# Mutating a minibinder against a bacterial 18 kDa heat shock protein

The target was an 18 kDa heat shock protein from unclassified bacteria.

Target sequence: MNYQSQGLNPTKKSDEIHLEEGLLSVDIYVKDNEIIIVSPIAGASKENIEILLQDDILVIKGERLPPEEIKEAQSQKKECYWGPFSRSIVLPRDADKANIRAFYENGVLMIRIPKTSSSEGAKKIIIE

Starting binder sequence: QIIYENNLTFEEYRVILRRIFERMRREYPGYPIGLEELQEEFRREGLDVSKELIFDLAVAYLQ

Modelled complex:
């Protein structure tokens, strides 16, 4: 008898619809002229991934769906995460939010965020 | 006045988040900051805060 499960019937909890989103893992790269966010998301289609910008917060949301072939199969082992996921990232102030581009190919999401030019060189004022 | 986790108000949390966020921005200028990293910084100060609270705090800070 397991001390953490005395009198408990835990299998019923695993049948409930998950109300909380899973955390989407991301790798973030910072280059001189851009920020690149990379996330492998197997099991999501492009139509099930949503990328929103709320203020300066980039929100990535989506859902990983298992193959239809297992719809009526009996599960022996469940270790993968299937269900909704999200990640929220505050962009730096020099992020060019108007020119964010997202790419999804081979189950990998890539978001490229240009940085605004920080050229603070002298501005030439023309005398007429 | 609403009391949140760790018996703190939202305004008290805003003060803490501002301090942490400003520190991270100084250490890594121009870098994006994930909300999970903010959550971890709170945990280092003994405060276990939810993702929902961190999001609300970040929104309030950015406005």
């Amino acid at each position: 008898m397991n001390y953490q499960s005395q009198g408990l019937n835990p299998t019923k909890k695993s049948d409930e619809i998950h109300l909380e989103e899973g955390l989407l893992s991301v790798d973030i790269y910072v280059k001189d002229n851009e920020i690149i966010i990379v996330s492998p998301i197997a099991g999501a289609s492009k139509e099930n991934i949503e990328i929103l910008l709320q203020d300066d917060i980039l929100v990535i949301k989506g859902e990983r769906l298992p193959p239809e072939e297992i719809k009526e199969a009996q599960s022996q082992k469940k270790e993968c995460y299937w269900g909704p996921f999200s990640r929220s990232i505050v962009l730096p102030r020099d992020a060019d939010k108007a020119n964010i581009r997202a790419f999804y190919e081979n189950g990998v999401l890539m978001i490229r965020i240009p940085k605004t030019s920080s050229s603070e060189g002298a501005k030439k004022i023309i005398i007429e | 006045q609403i009391i949140y986790e760790n018996n703190l108000t939202f305004e008290e949390y805003r003060v803490i988040l501002r301090r942490i966020f400003e520190r991270m921005r100084r250490e890594y200028p121009g870098y994006p900051i994930g909300l999970e990293e903010l959550q971890e910084e709170f945990r280092r100060e003994g405060l276990d805060v939810s993702k929902e609270l961190i999001f609300d705090l970040a929104v309030a800070y950015l406005q």

All structures here were computed rather than measured, so every effect on binding is a prediction.

## 1. F21->I + F55->W

Binder F21, in helix 1, rested on target V90, while F55, in helix 3, lay against target Q54, I57 and V59. The double mutant ranked lower than the starting design and was dropped. It could not be placed reliably on the target, so neither mutation could be singled out.

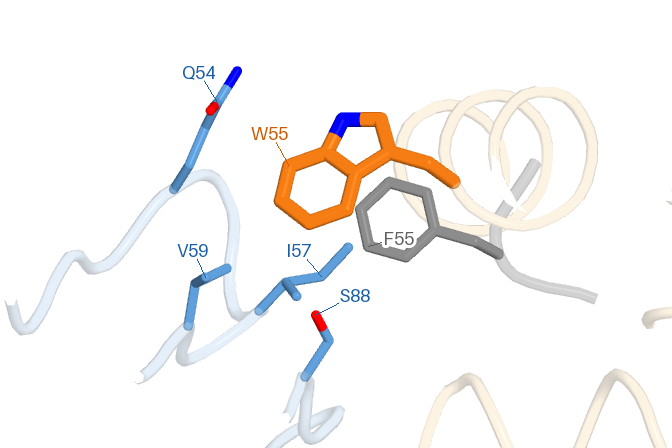
F55->W near target Q54, I57, V59 and S88, with the old side chain gray, the new one orange and target residues blue. In every panel, a dashed line is a polar contact in that particular model; only those that persist from model to model count as bonds in the text.

## 2. F21->L + P32->E

Binder F21 contacted target V90, and the loop residue P32 sat among target I28, I35 and P92. These mutations were predicted to destabilize the complex greatly, and no dependable binding mode emerged. Putting a charged glutamate into that nonpolar patch was a plausible cause.

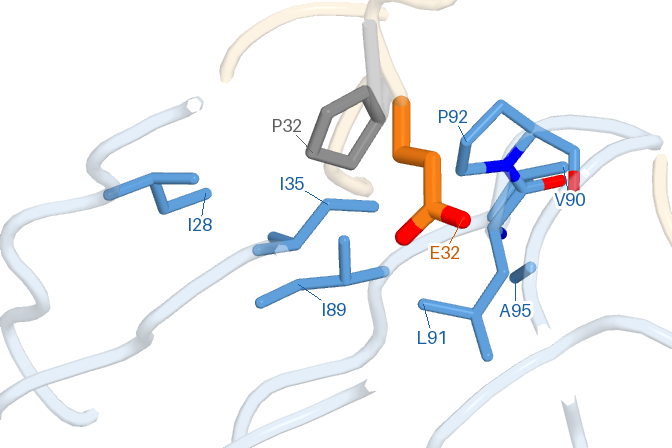
P32->E, overlaid on the earlier pose, near target I28, I35 and P92.

## 3. P32->V + G34->T

Binder P32 occupied the same nonpolar patch, and G34 grazed target S88 and I89. The ranking hardly moved, so the starting design stayed. V32 kept target I28 and I35 but missed P92, while T34 reached target R87. Elsewhere, some contacts formed and others broke, including the salt bridge from binder E37 to target R87. Gains and losses may have cancelled.

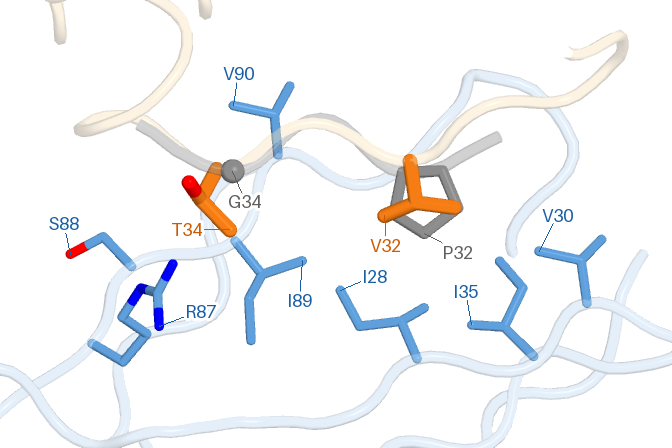
P32->V + G34->T beside target I28, I35, R87, S88 and I89.

## 4. I33->A + F55->L

Binder I33 formed a backbone hydrogen bond with target V90, and F55 covered target Q54, I57 and V59. The modelled interaction got much weaker, with no trustworthy pose. Alanine can make the same backbone bond, so lost hydrophobic bulk at either position seemed the likelier cause.

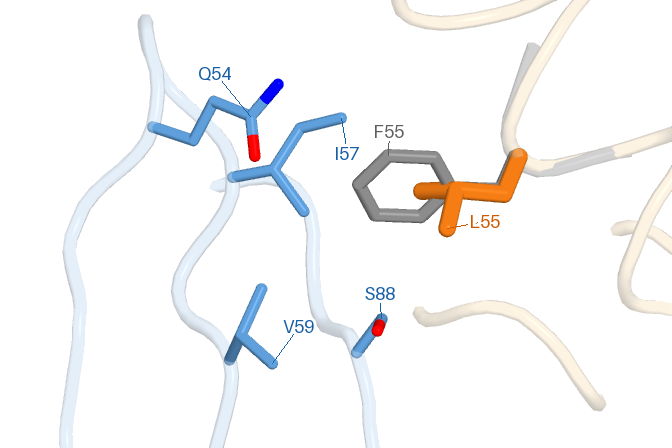
F55->L, overlaid on the earlier pose, near target Q54, I57, V59 and S88.

## 5. D48->N + L62->F

Binder D48, in a loop, had no lasting target contact, while L62, in helix 3, touched target D56, I57 and V90. This pair was predicted to stabilize the complex and became the best design so far. F62 kept those neighbours and added target D55, although binder E37 lost its salt bridge. N48 stayed off the interface, which made the broader ring the likelier contributor, but it was not tested alone.

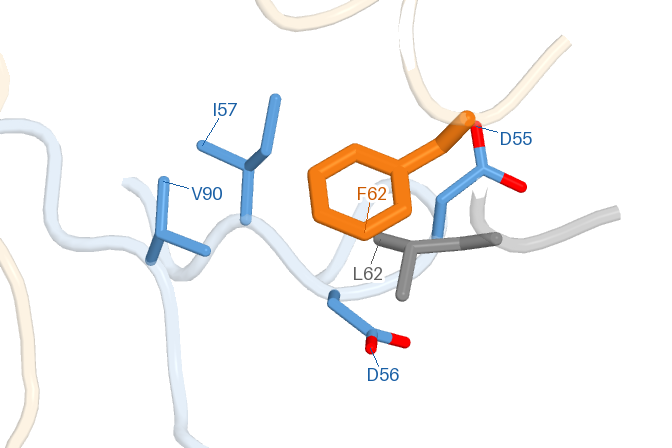
L62->F beside target D55, D56, I57 and V90.

## 6. G34->T + E52->S

Binder G34 lightly brushed target S88 and I89, and E52, in helix 3, made no consistent contact. The variant ranked far higher, and both mutations were carried forward. T34 only skimmed target I28, R87, S88 and I89, S52 remained unengaged, and binder R25 gained a salt bridge to target D56.

Threonine may have stiffened the binder segment that hydrogen-bonded to the target strand at S88 and V90. However, it had brought no net gain alongside P32->V in step 3, and a contribution from E52->S remained possible.

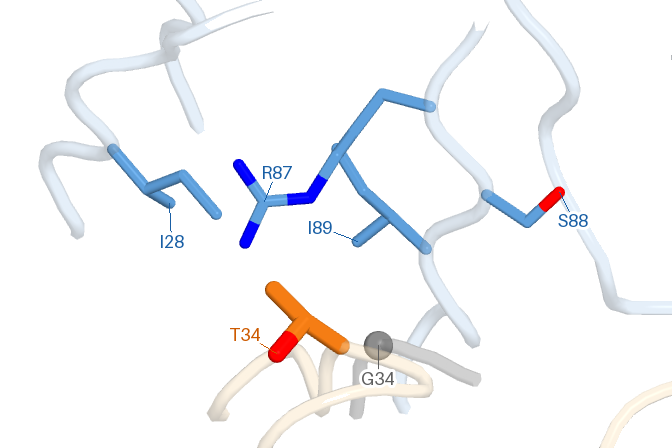
G34->T near target I28, R87, S88 and I89.

## 7. E36->M + F55->V

Binder E36, in helix 2, now lay against target L23 and formed a salt bridge with R87, while F55 loosely touched target Q54, I57, V59 and S88. Replacing both made the modelled interaction much weaker. The binder shifted, M36 kept only target L23, and V55 had no stable contact. The lost charge pair and the shorter reach of valine could each have mattered.

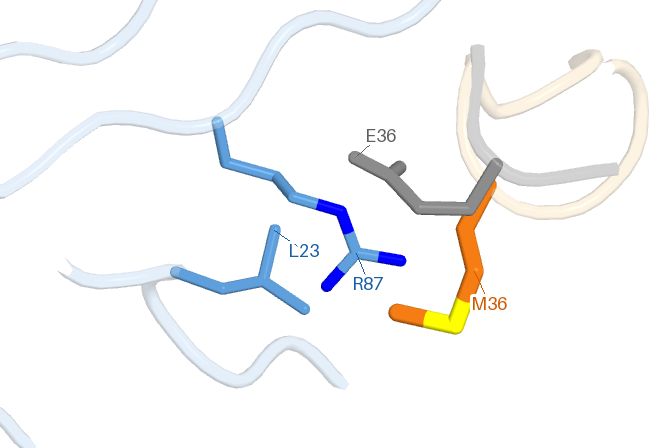
E36->M beside target L23 and R87.

## 8. N7->G + L35->I

Binder N7 lay in a loop off the interface, and L35 met target S88 through both packing and a backbone hydrogen bond. Predicted stability was essentially unchanged, and the pair was not kept. Binder I35 preserved both interactions, as might be expected of a similar side chain. Binder R25 lost its bridge to target D56, suggesting that this bridge had not been central to step 6.

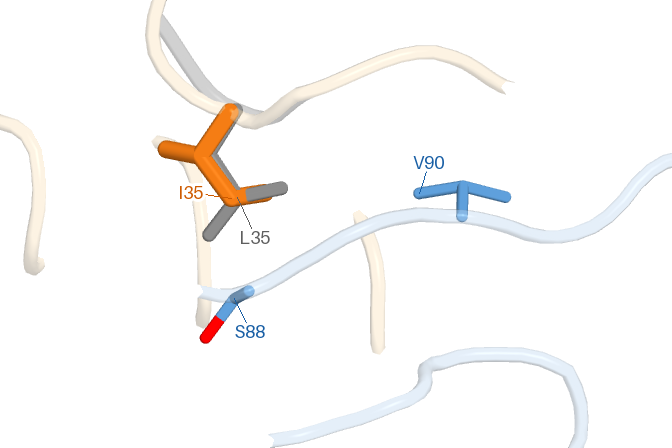
L35->I near target S88 and V90.

## 9. F55->I + F62->Y

Binder F55 sat loosely over target Q54, I57, V59 and S88, and F62 contacted target D55, D56, I57 and V90. The mutant ranked far below the best design so far. In a shifted pose, I55 rested only on target I57. Y62 left target D55 and I57, reached P92 and R93, and hydrogen-bonded to the backbone of L91. That new bond apparently could not make up for the rearranged packing.

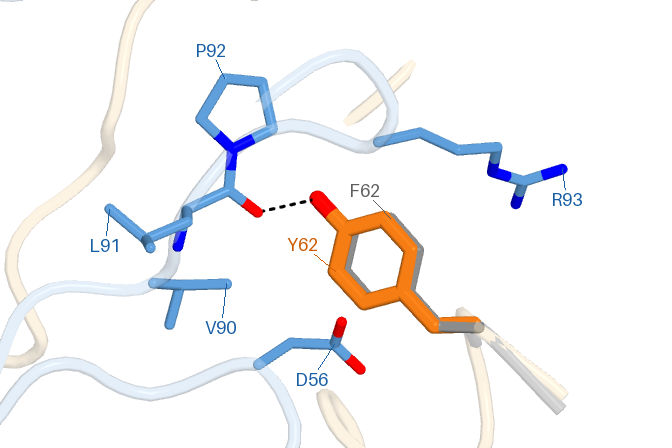
F62->Y, with the old binder overlaid on the new pose, near target D56, V90, L91, P92 and R93.

## 10. F21->L + E22->D + L35->I

Binder F21 touched target V90, E22 had no regular partner on the target, and L35 was hydrogen-bonded to target S88. The modelled interaction got stronger, making this the best design so far. Binder I35 retained the bond, neither L21 nor D22 engaged the target, and binder V59 gained contact with target Q54.

These contacts did not clearly explain the gain. Since L35->I had been part of a neutral pair in step 8, the helix 1 mutations may have helped, perhaps through the binder's own packing.

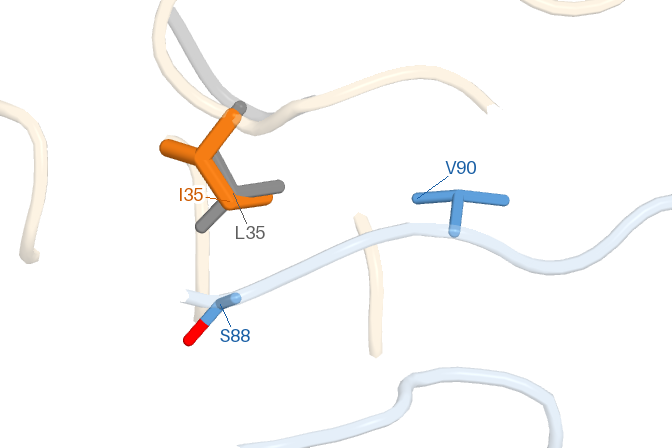
L35->I alongside target S88 and V90.

## 11. Y31->H + P32->I + L38->E

Binder Y31 leaned on target V30, P32 sat among target I28, I35 and P92, and L38 just reached target V90. A large destabilization was predicted, and the binder's placement was uncertain. Losing the rigid proline or bringing a charge near target V90 could have been responsible, though the histidine could not be excluded.

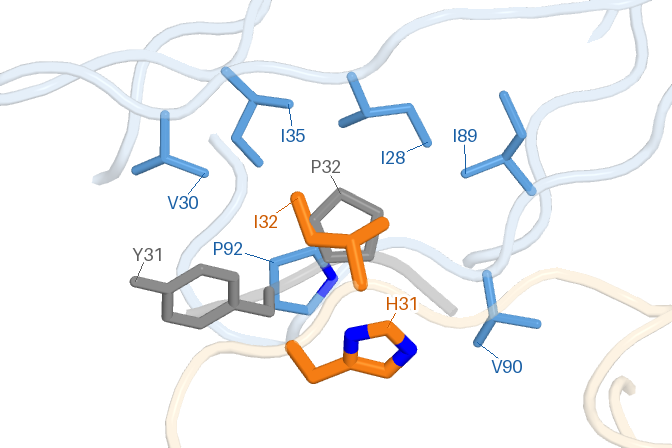
Y31->H + P32->I near target I28, V30, I35 and P92.

## 12. F55->L + V59->P

Binder F55 spanned target Q54, I57, V59 and S88, and the binder's own V59 touched target Q54. This variant ranked much lower. L55 held only target I57, and P59 grazed target D55. Leucine probably covered too little of the surface, and proline, which lacks a backbone NH, may also have distorted helix 3.

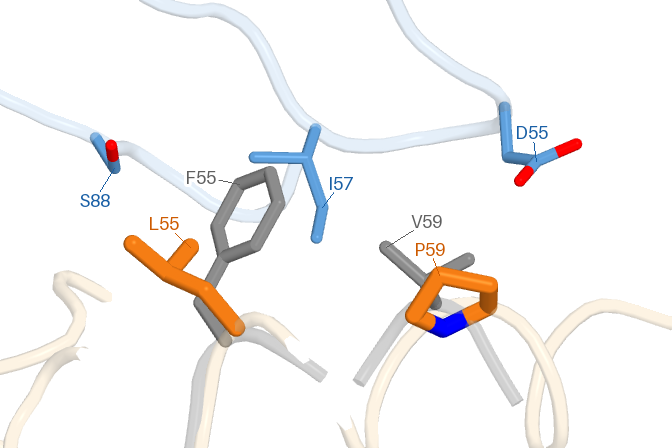
F55->L + V59->P, with the old binder overlaid on the new pose, near target D55, I57 and S88.

## 13. P32->V + E36->G

Binder P32 contacted target I28, I35 and P92, while E36 touched target L23 and paired with R87. The modelled interaction weakened sharply, leaving no reliable pose. P32->V had been tolerated in step 3, which pointed toward glycine, a poor helix former that cannot make the salt bridge. Still, G34->T might have masked a cost of valine in that earlier step.

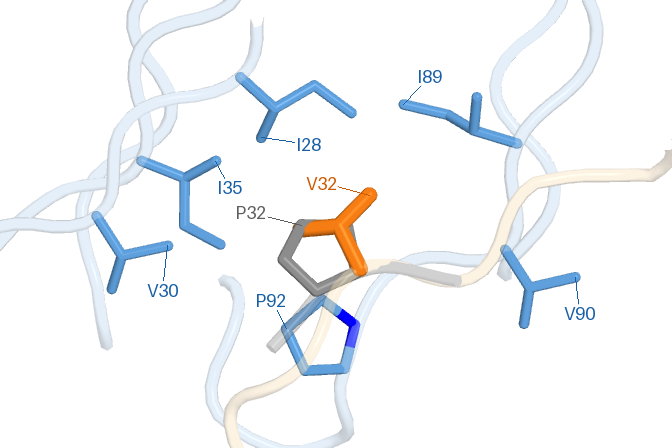
P32->V near target I28, V30, I35 and P92.

## 14. K51->V + A58->F

In helix 3, binder K51 made glancing contact with target L23, as A58 did with target I57 and V90. Together the mutations were predicted to destabilize the complex severely. V51 lost touch with the target. F58 settled onto target I57 and V90, but binder F62 lost both, and binder V59 left target Q54. The new ring seemed to compete for an already occupied surface.

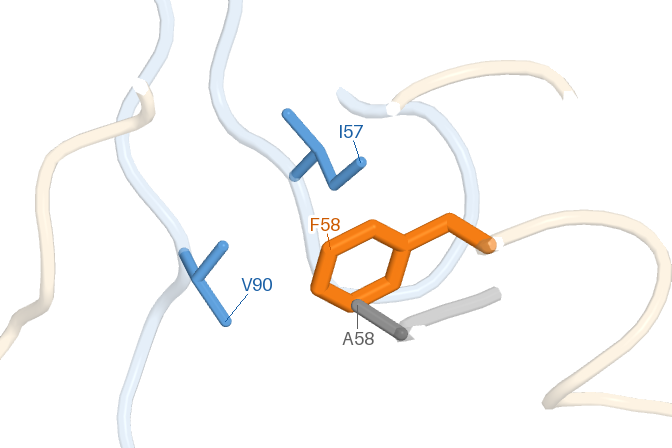
A58->F beside target I57 and V90.

## 15. L17->F + Y31->E

Binder L17, in helix 1, had no persistent target contact, and Y31 rested on target V30. The variant ranked about level with the best design so far and was set aside. F17 stayed off the interface, E31 only brushed target V30 and P92, and binder A58 made firmer contact with target I57. The tyrosine ring therefore appeared dispensable.

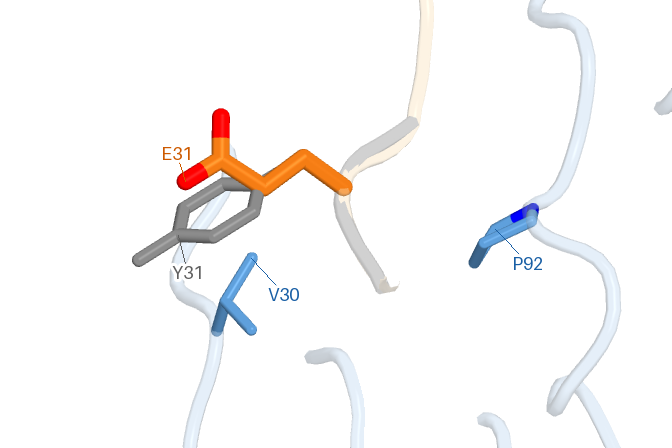
Y31->E near target V30 and P92.

## 16. F55->L + A58->P

Binder F55 covered target Q54, I57, V59 and S88, with A58 at the edge of target I57 and V90. The ranking fell steeply. L55 only skimmed target I57 and S88, P58 held no contact, and binder V59 lost target Q54. As in step 12, a smaller side chain and a proline within the helix were both plausible causes.

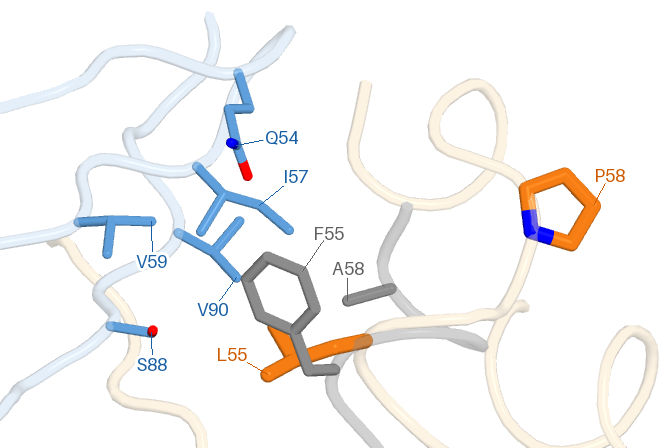
F55->L + A58->P near target Q54, I57, V59, S88 and V90.

## 17. R25->W + G30->L

Binder R25 sat near the similarly charged target R93, and G30 lightly touched target V30, I35, P92, D94 and K115. The modelled interaction stayed about as strong, and neither mutation was kept. W25 lay on target V90, L91 and P92, and L30 on target V30, I35, D94 and K115. However, binder Y31 lost target V30 and binder P32 lost target P92, so the larger residues probably traded old contacts for new ones.

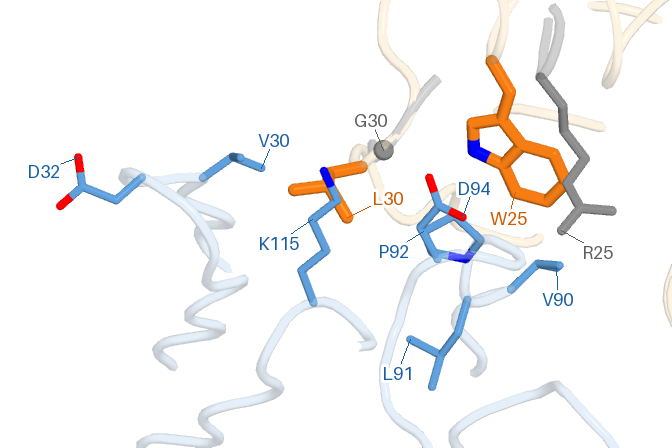
R25->W + G30->L near target V30, V90, L91, P92, D94 and K115.

## 18. L38->Y + F55->L

Binder L38, in helix 2, grazed target V90, and F55 lay across target Q54, I57, V59 and S88. The predicted complex was far less stable. Y38 made fuller contact with target V90, while L55 retained only target I57. No proline was introduced this time, which strengthened the case that losing the F55 ring was costly, although tyrosine might also have hurt.

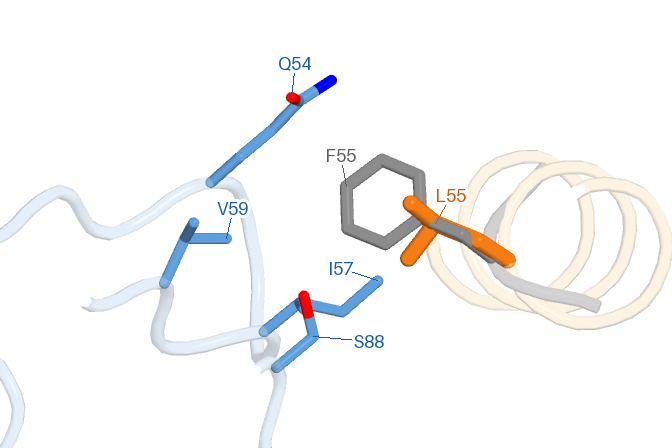
F55->L beside target Q54, I57, V59 and S88.

## 19. Y31->F + E36->P + Q63->Y

Binder Y31 touched target V30, E36 engaged target L23 and R87, and the terminal Q63 brushed target D55. The triple mutant ranked far lower and had no dependable pose. Position 31 had tolerated a more drastic mutation in step 15, so suspicion fell mainly on proline, which removed the charge facing target R87 and may have strained the backbone.

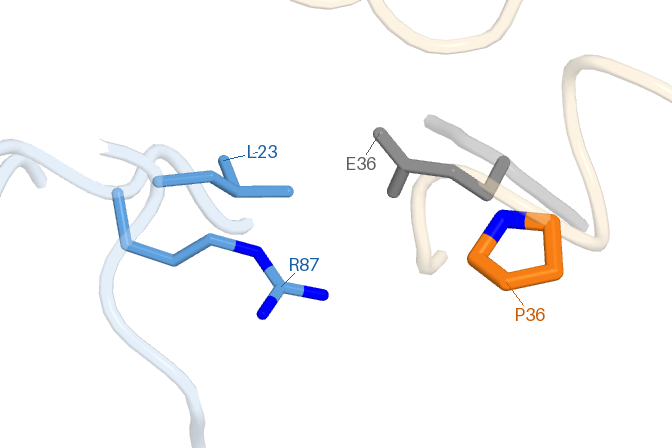
E36->P near target L23 and R87.

## The final design and what the predictions favored

The best design overall came from step 10 and carried F21->L + E22->D + G34->T + L35->I + D48->N + E52->S + L62->F. It ranked far higher than the start, and its interface was predicted with confidence.

Final binder sequence: QIIYENNLTFEEYRVILRRILDRMRREYPGYPITIEELQEEFRREGLNVSKSLIFDLAVAYFQ

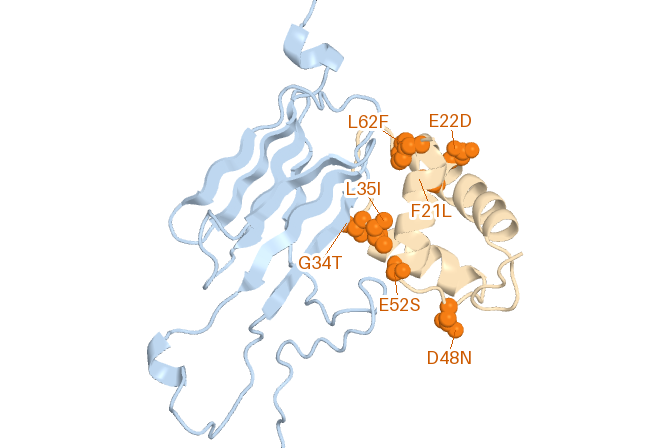
The whole final complex, with the target pale blue, the binder pale orange and side chains that differ from the start as orange spheres.

The predictions favored a binder segment running along the target's strand, with backbone hydrogen bonds from binder I33 to target V90 and from binder position 35 to target S88. Leucine and isoleucine both suited position 35, and threonine at 34 accompanied the largest gain. On either side, they favored proline at 32 against target I28, I35 and P92, and glutamate at 36 paired with target R87.

In helix 3, they favored phenylalanine at 55, over target Q54, I57, V59 and S88, and at 62, over target D55, D56, I57 and V90. Every variant that replaced F55 ranked lower, whether with tryptophan or with a smaller aliphatic residue. A small residue at binder position 58 appeared to leave room for F62.

Because mutations always came in groups, these preferences remained inferences. The predictions argued against charge at binder position 32 or 38, loss of the acid at 36, proline within helix 3, and bulk that displaced existing contacts. Positions 25, 30 and 31 were more permissive, but the substitutions tried there brought no predicted gain.